The target was L-threonylcarbamoyladenylate synthase from bacteria.

Target sequence: MNGITEILKIDPEKPQELLVGRAVHVLKNGGVIGYPTETVYGIGCNFFHQEAVDRIYTMKKRRHDKAFILIVADPLQVRDVVAEIPESAERLMENFWPGPLTIIFKSAPHLQQSEFRRSKTIAVRIPDCRICLSLLKGCGFPIVSTSANLDQQTPADTAGEVLALFDKKLDLIIDGGRTPGTTPSTIVDVTKTPVKIIRQGAISKLEINTVLDAV

Starting minibinder: SLVNEVKKDGGLKPAVKQLLPMMYKAVKASGDPADWKALRALLKELSPIDEAAELAAMSPEEREEYYRYNYE

Computed backbone of the complex, before any changes:
Amino acid sequence: MNGITEILKIDPEKPQELLVGRAVHVLKNGGVIGYPTETVYGIGCNFFHQEAVDRIYTMKKRRHDKAFILIVADPLQVRDVVAEIPESAERLMENFWPGPLTIIFKSAPHLQQSEFRRSKTIAVRIPDCRICLSLLKGCGFPIVSTSANLDQQTPADTAGEVLALFDKKLDLIIDGGRTPGTTPSTIVDVTKTPVKIIRQGAISKLEINTVLDAV
Amino acid sequence: SLVNEVKKDGGLKPAVKQLLPMMYKAVKASGDPADWKALRALLKELSPIDEAAELAAMSPEEREEYYRYNYE
Repeated sequence: MNGITEILKIDPEKPQELLVGRAVHVLKNGGVIGYPTETVYGIGCNFFHQEAVDRIYTMKKRRHDKAFILIVADPLQVRDVVAEIPESAERLMENFWPGPLTIIFKSAPHLQQSEFRRSKTIAVRIPDCRICLSLLKGCGFPIVSTSANLDQQTPADTAGEVLALFDKKLDLIIDGGRTPGTTPSTIVDVTKTPVKIIRQGAISKLEINTVLDAV
Repeated sequence: SLVNEVKKDGGLKPAVKQLLPMMYKAVKASGDPADWKALRALLKELSPIDEAAELAAMSPEEREEYYRYNYE
């Protein structure tokens, strides 16, 4: 990881299959990448590759008891990592995914028994980002997601800023242009009764409650 | 403004709170994505985000849960 980090320019509206395939190859081999989302740039890797996940914790200087968000391609990948999808979550998924909504579910039993990640809950999102969805489809596995920043600093919204922060620590940076803003995803916990809004982000509390209250 | 028409004393009027889920059902039944987009824009305007104020109002336990999944 001491070499120069490659920057790969991918069209955010029409992601080029061959270029996406190169990034998928990096992820399949346990690489750690910087990439754009519909909010800010993120840092990500294969969720099931423990060494890659540990690299992200180290480069972010993040405590291992702090969780990352998982991005997934579709509801089938959600079912692989969660124990159940309650009716409230189905309504939220139908109305807000793909989009800047993160849902905290009860973890699947096989993840709760994992030697390295014994969490009872897991935060999942289907992002509204064509580059992200193309990567996820090509990978066939969830990608760990955290913002591209150090210490509470403003997250990067360009590939150049990601490079400035993480040069020589990432295997690849996808340049998808400037991301639209700094508002994070909204986080909702469906393991609680009633459903709890942990963070109001790009989707307002009123939007969430309007969907949930519509019987 | 429309915001002023549906609010009183800094909060949503009770009749408006009860009407919003009914509006969503009508919008969903219409099947027109533009209707949902318009309703979402209204709902977002009626409940603006102020992260600093939300953090200041949280208990220590709520802040720990908030930061469990944030970038920091």

All structures and outcomes described here were predicted by a model, and none was measured in an experiment.

Trial 1 applied S47A, Y69K and E72Q to the starting binder, and the result was far inferior by the score. Binder S47 had rested against target L206, and binder E72 against target Q152. Binder Y69, in helix 4, had sat among target A67, I104, A123 and I187 with a hydrogen bond to target T121. The variant could not be placed reliably, so no single edit could be blamed. The starting design remained the current lead.

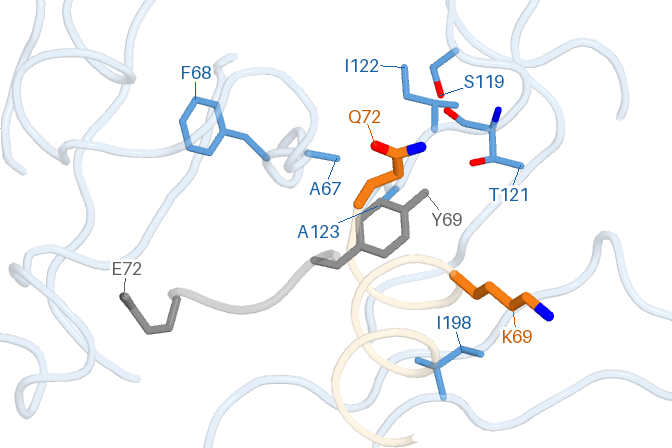
E72Q and Y69K are laid onto the earlier pose near target A67, T121 and A123, with old side chains in gray, new ones in orange and target residues in blue. Only one of the repeated predictions is pictured each time, with dashes for its possible hydrogen bonds; the text counts only contacts that most of the models share.

Trial 2 combined A15E and P21V in helix 2 and was far superior by the score. Binder position 15 made no lasting contact in either form, and V21 lay against target D213 and A214 as the proline had. Binder K28 and W36 both gained hydrogen bonds to target N95, with W36 reaching its backbone. Proline lacks the amide hydrogen that a helix normally uses, so replacing it may have steadied helix 2, although the two edits were not tested separately. Both were carried forward in the current lead.

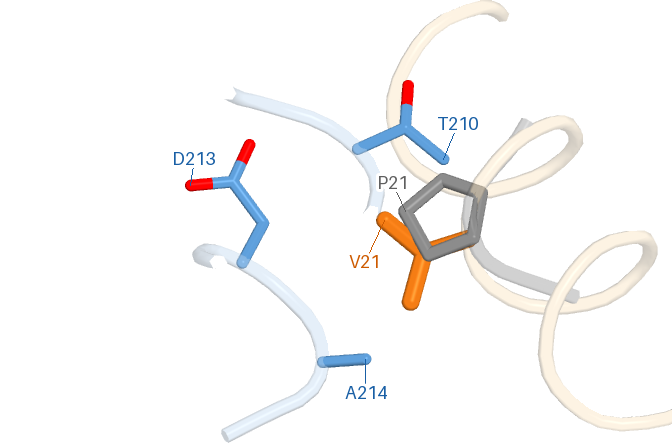
P21V is shown beside target T210, D213 and A214.

In trial 3, Y69F was predicted to be harmless. The phenylalanine ring met the same target residues as the tyrosine (A67, I104, A123 and I187), while a backbone hydrogen bond to target R199 dropped out. The hydroxyl apparently added little in this nonpolar patch. With nothing gained, the edit was not kept.

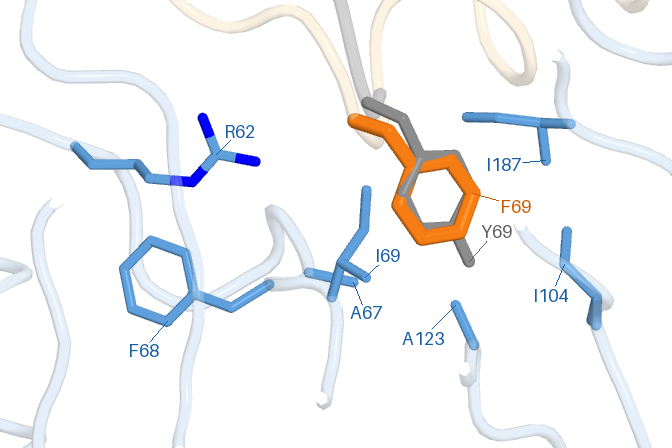
Y69F is shown among target A67, I104, A123 and I187.

Trial 4, I49Q in helix 3, left the score about level and the current lead unchanged. Either side chain leaned on target Q200, which suggested that this polar neighbour did not need a hydrophobic partner. Elsewhere, binder E62 reached target K196 and binder E54 lost its hydrogen bond to target Q200.

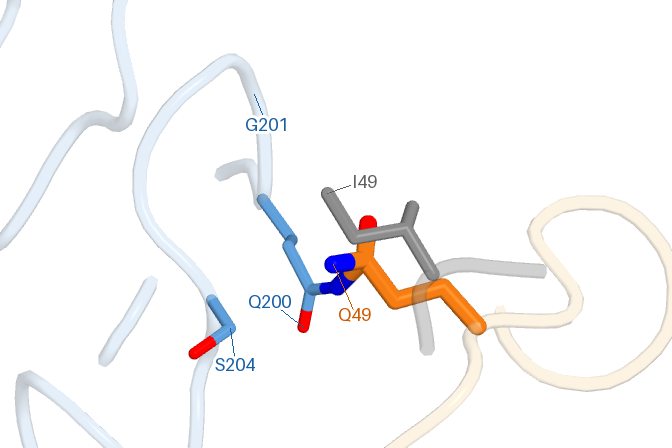
I49Q appears with target Q200, G201 and S204.

Trial 5 made W36T, R68K and Y69F, a set predicted to be very harmful, and it was dropped. Binder K68 and F69 preserved the contacts of the residues they replaced. Binder W36, in helix 3, had covered target N95, F96 and V211, but the much shorter threonine engaged none of them. The hydrogen bond from binder K28 to target N95 also went, as did the contact between binder R40 and target F96. Losing the tryptophan was the likeliest cause, though this trial did not isolate it.

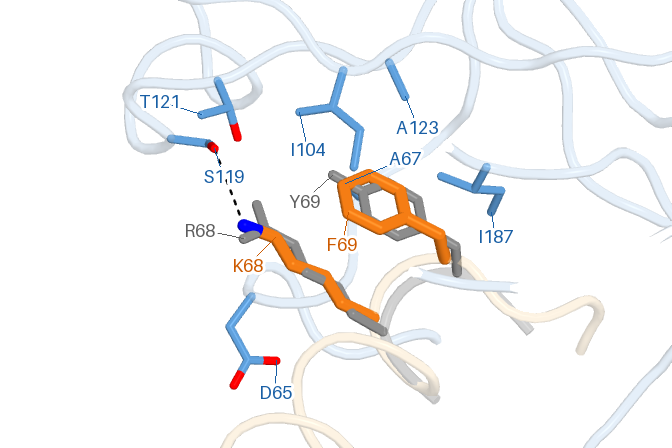
Y69F and R68K are drawn with target D65, A67, I104 and A123.

Trial 6, with W36T, L43Q and Y66M, was inferior by the score and was also discarded. Binder T36 again fell out of contact. Binder Q43 stayed against target L206 and E207 and formed a hydrogen bond to target T210. Binder Y66 had lain along target R199, whereas M66 only grazed target I198. New polar contacts, including one from binder E51 to target Q200, apparently did not cover the losses.

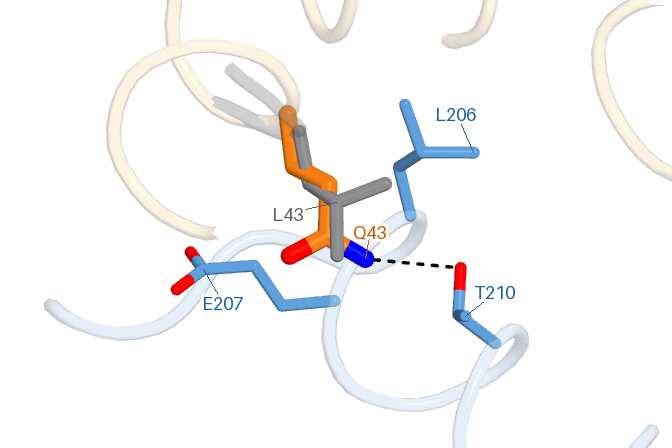
L43Q is shown with target L206, E207 and T210.

Trial 7 tested W36H alone, and it was predicted to be very harmful. Histidine kept neither the hydrogen bond to the target N95 backbone nor the contacts with target F96 and V211. Binder R40 also came away from target F96, and binder L43 from target T210. This single edit showed that a smaller aromatic ring was not enough, probably because the indole supplied a broad nonpolar face and a well-placed hydrogen bond donor together. The current lead kept W36.

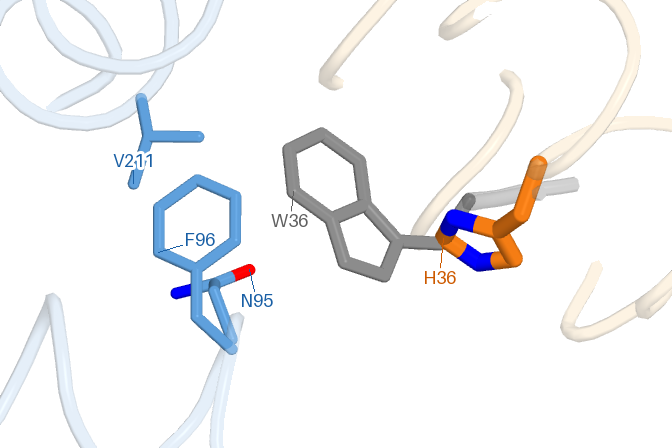
W36H is shown next to target N95, F96 and V211.

The helix 4 edits of trial 8, E65D and R68S, were predicted to be harmless and were not adopted. Binder D65 no longer sat close to the like charge of target D189, but it only brushed target I198. Binder S68 lost contact with target A67 and retained the hydrogen bond to target R62. That bond used the binder's backbone, which probably explains why it survived the change of side chain.

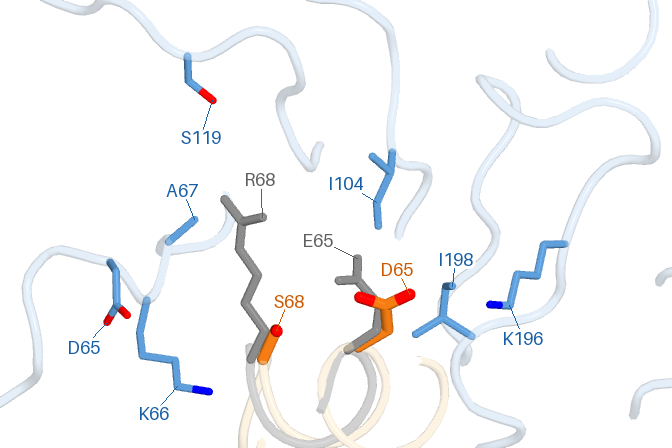
R68S and E65D appear with target D65, A67, K196 and I198.

Trial 9 paired R40N with N70Y and came out far inferior by the score, so the current lead stood. Binder R40, in helix 3, had lain against target F96 and formed a salt bridge with target E207, while binder N70 had hydrogen-bonded to target R199. No dependable binding arrangement emerged for the variant. Asparagine has neither the reach nor the charge of arginine, which offered one explanation, but the bulkier residue at 70 could also have contributed.

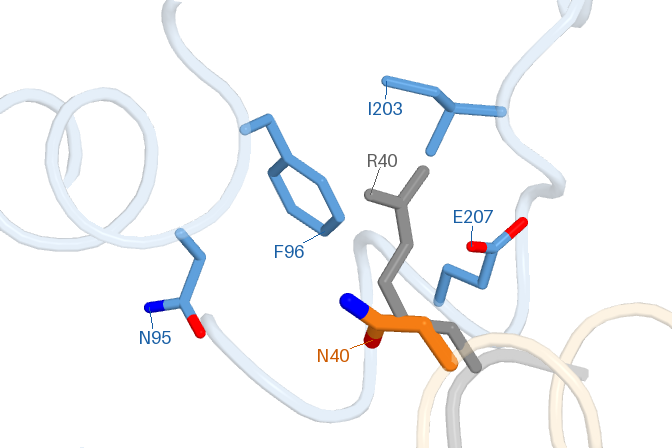
R40N is drawn with target N95, F96, I203 and E207.

In trial 10, L12R made no real difference to the score and was left behind. The leucine, in a binder loop, had touched target L206, whereas the arginine found no consistent partner. That contact seemed dispensable, perhaps because other binder leucines also surrounded target L206.

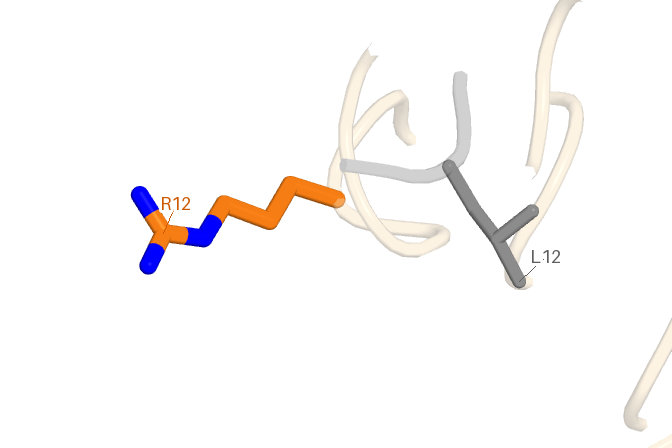
L12R is shown with the old binder laid onto the new pose and no target residue near enough to draw.

Trial 11 introduced Y24F and E72Q, which together were predicted to be very harmful and were not kept. Binder F24, in helix 2, still met target T210, V211 and A214, but without the hydroxyl it lost the hydrogen bond to target N95. Binder W36 lost its packing against that asparagine too. Binder position 72 only skimmed the target before and after, so the disruption around target N95 looked the more plausible cause.

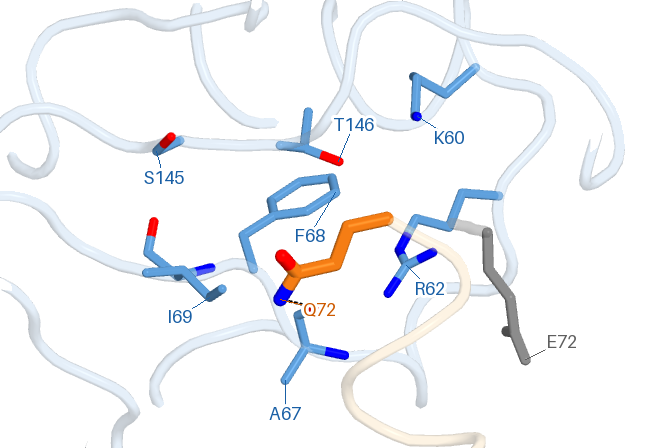
E72Q is shown near target K60, R62 and T146.

Trial 12 brought W36Y, K44Y and E65W, and the variant was inferior by the score. In a shifted pose, binder Y36 hydrogen-bonded to target E207 and left the patch that tryptophan had covered. Binder Y44 exchanged the lysine's salt bridge with target E207 for contacts with target Q200, G201 and S204, and binder W65 settled against target A67, I104 and A123. Binder Y24, meanwhile, parted from target N95 and A214. The new aromatic contacts apparently could not replace the old ones, and the current lead stayed.

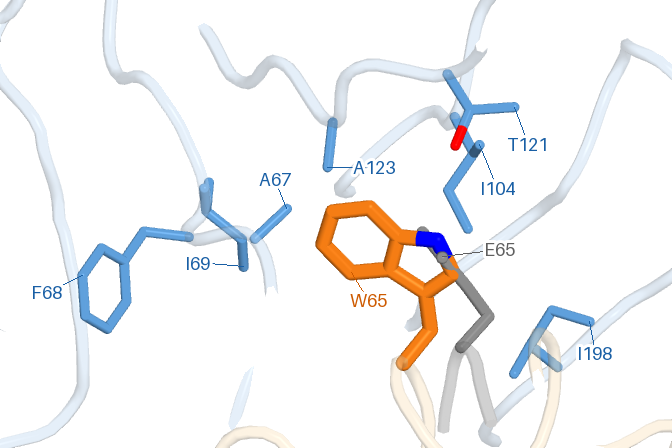
E65W appears with target A67, I104 and A123, with the old binder laid onto the new pose.

R68E, in trial 13, was predicted to be harmless but was not retained. The binder's backbone hydrogen bond to target R62 persisted, and the contact with target A67 disappeared. Tolerance of a full charge reversal suggested that this side chain contributed little.

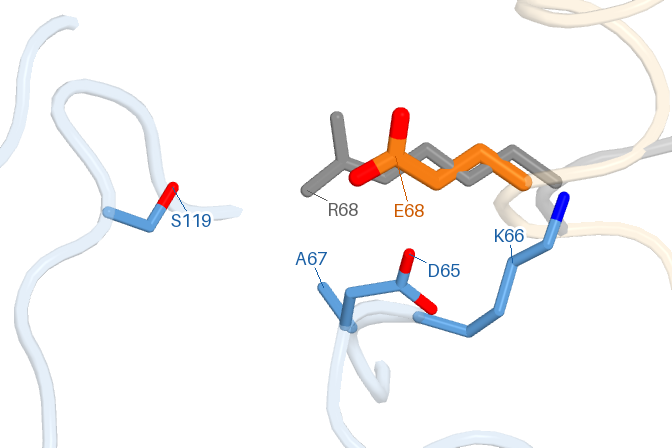
R68E is drawn beside target D65, K66, A67 and S119.

Trial 14 combined R40N, Y71S and E72R and was far inferior by the score, leaving the current lead in place. In the binder's tail, Y71 had rested on target P155 and E72 had made only glancing contacts. The model could not settle on a placement for the variant. Both designs containing R40N had now behaved this way, which pointed to the lost salt bridge with target E207 without proving it.

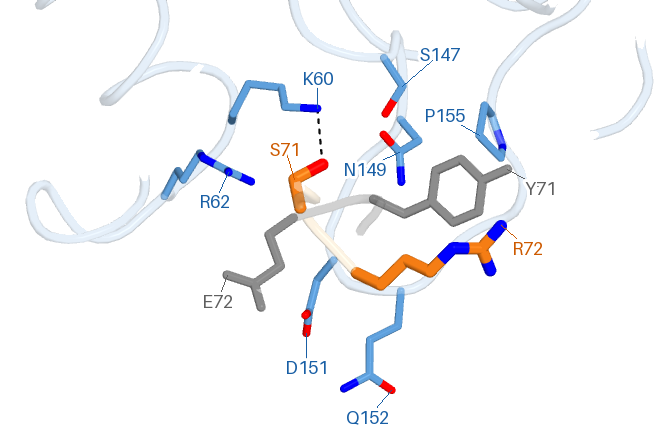
E72R and Y71S are shown with target K60, R62, Q152 and P155.

Trial 15, Y71H, scored about the same as the current lead and was not taken up. The histidine gave up the contact with target P155 and only just reached target R199, so the tyrosine's packing in the tail appeared to be optional.

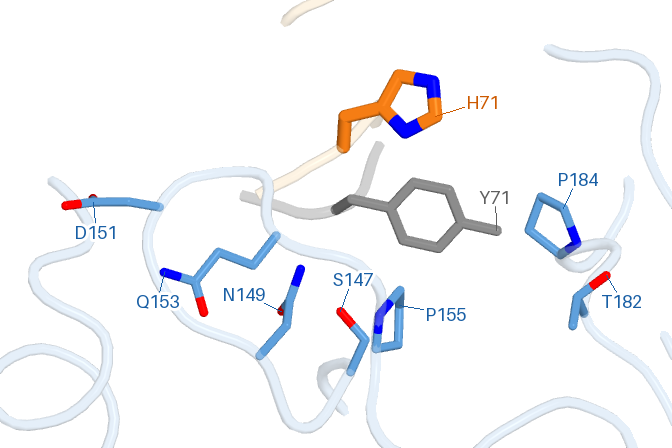
Y71H appears near target S147, P155 and P184.

In trial 16, L20Y with R68W was predicted to be very harmful, and both edits were dropped. Binder L20, in helix 2, had sat against target L206, and binder R68 against target A67. With no trustworthy pose for the variant, the cause stayed open. Tyrosine may have crowded the leucine cluster, or tryptophan may have been too bulky at a position that had accepted lysine, serine and glutamate.

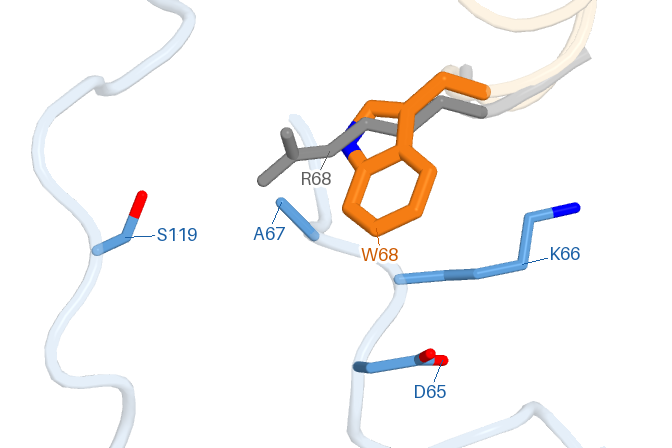
R68W is shown with target D65, K66, A67 and S119.

Trial 17 made Y69K alone, and it was predicted to be helpful. The lysine left the nonpolar patch around target A67 and I104, lost the backbone hydrogen bond to target R199 and took up no stable contact. The pose shifted, and binder E51 gained a hydrogen bond to target Q200 while other contacts lapsed, including binder L46 with target L206. These changes did not readily explain the gain, but they showed that the design could do without an aromatic residue at 69. Y69K joined the current lead.

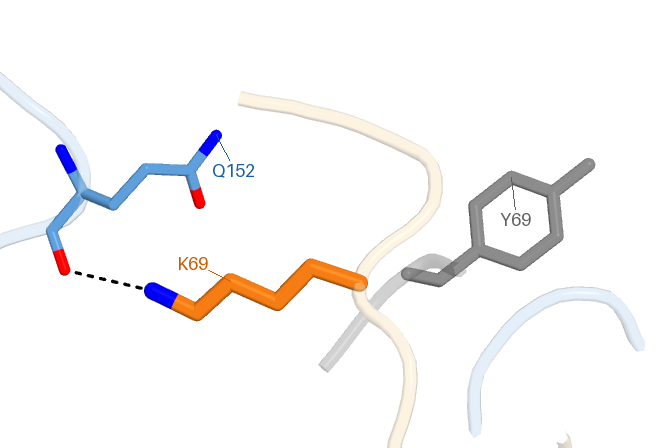
Y69K is drawn with target Q152, with the old binder laid onto the new pose.

Trial 18 added S47A, S59T and E72Q, and the variant was superior by the score, so all three were kept. In helix 3, binder S47 had only grazed target S204 and L206, whereas A47 sat properly against L206. Alanine favors helices and suits a leucine neighbour, which may have helped, though no edit was isolated. Binder loop position 59 stayed off the interface. Binder Q72 gave up the glutamate's contact with target I69 and its salt bridge with target R199.

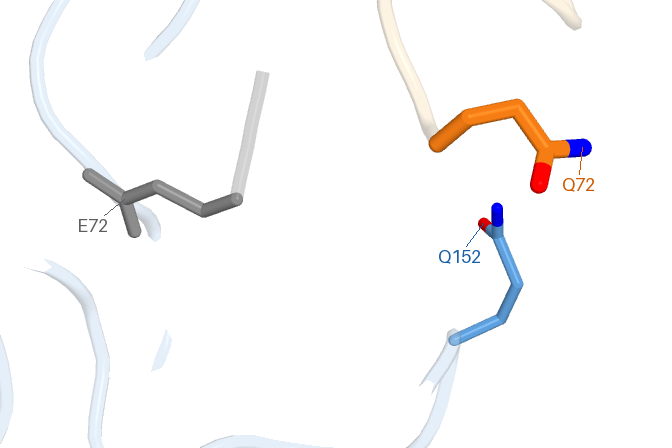
E72Q is shown near target Q152, with the old binder laid onto the new pose.

The trial 18 design was the best overall, far superior to the start by the score and with a confidently predicted interface. It carried A15E, P21V, S47A, S59T, Y69K and E72Q. Three of those edits had together been predicted to be very harmful in trial 1, so their effect evidently depended on the rest of the binder, plausibly on the changes in helix 2.

Final sequence: SLVNEVKKDGGLKPEVKQLLVMMYKAVKASGDPADWKALRALLKELAPIDEAAELAAMTPEEREEYYRKNYQ

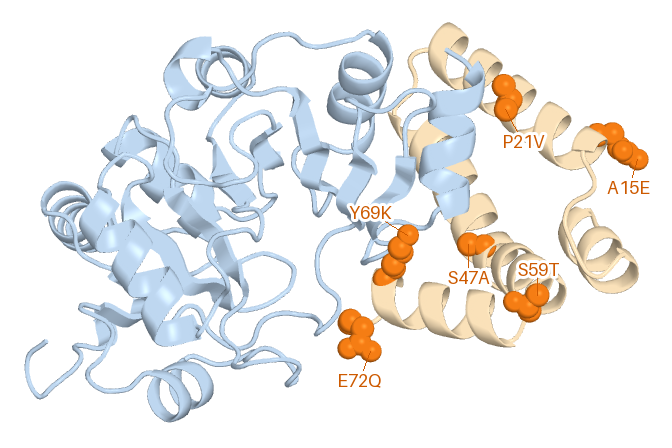
The whole final complex is shown with the target in pale blue, the binder in pale orange and the side chains that differ from the start as orange spheres.

For this target, the predictions favored a binder whose helices 2 and 3 covered target N95 and F96 and the helical stretch from target L206 to A214. The clearest preference was for tryptophan at binder position 36, since every variant with histidine, threonine or tyrosine there was inferior. Combined edits also supported tyrosine at 24, for its hydrogen bond to target N95, and arginine at 40, to lie against target F96 and pair with target E207. Around these, the best design placed aliphatic side chains, with binder V21 against target D213 and A214, and binder L20, L43 and A47 against target L206.

The predictions were more permissive at binder positions 12, 49, 65, 68 and 71, where polar replacements were tolerated, and they preferred lysine to tyrosine at 69 once helix 2 had been edited. They argued against shrinking binder W36 and, less directly, against proline at 21, removing the hydroxyl at 24, shortening and neutralizing 40, or putting bulky aromatics at 20 and 68 together.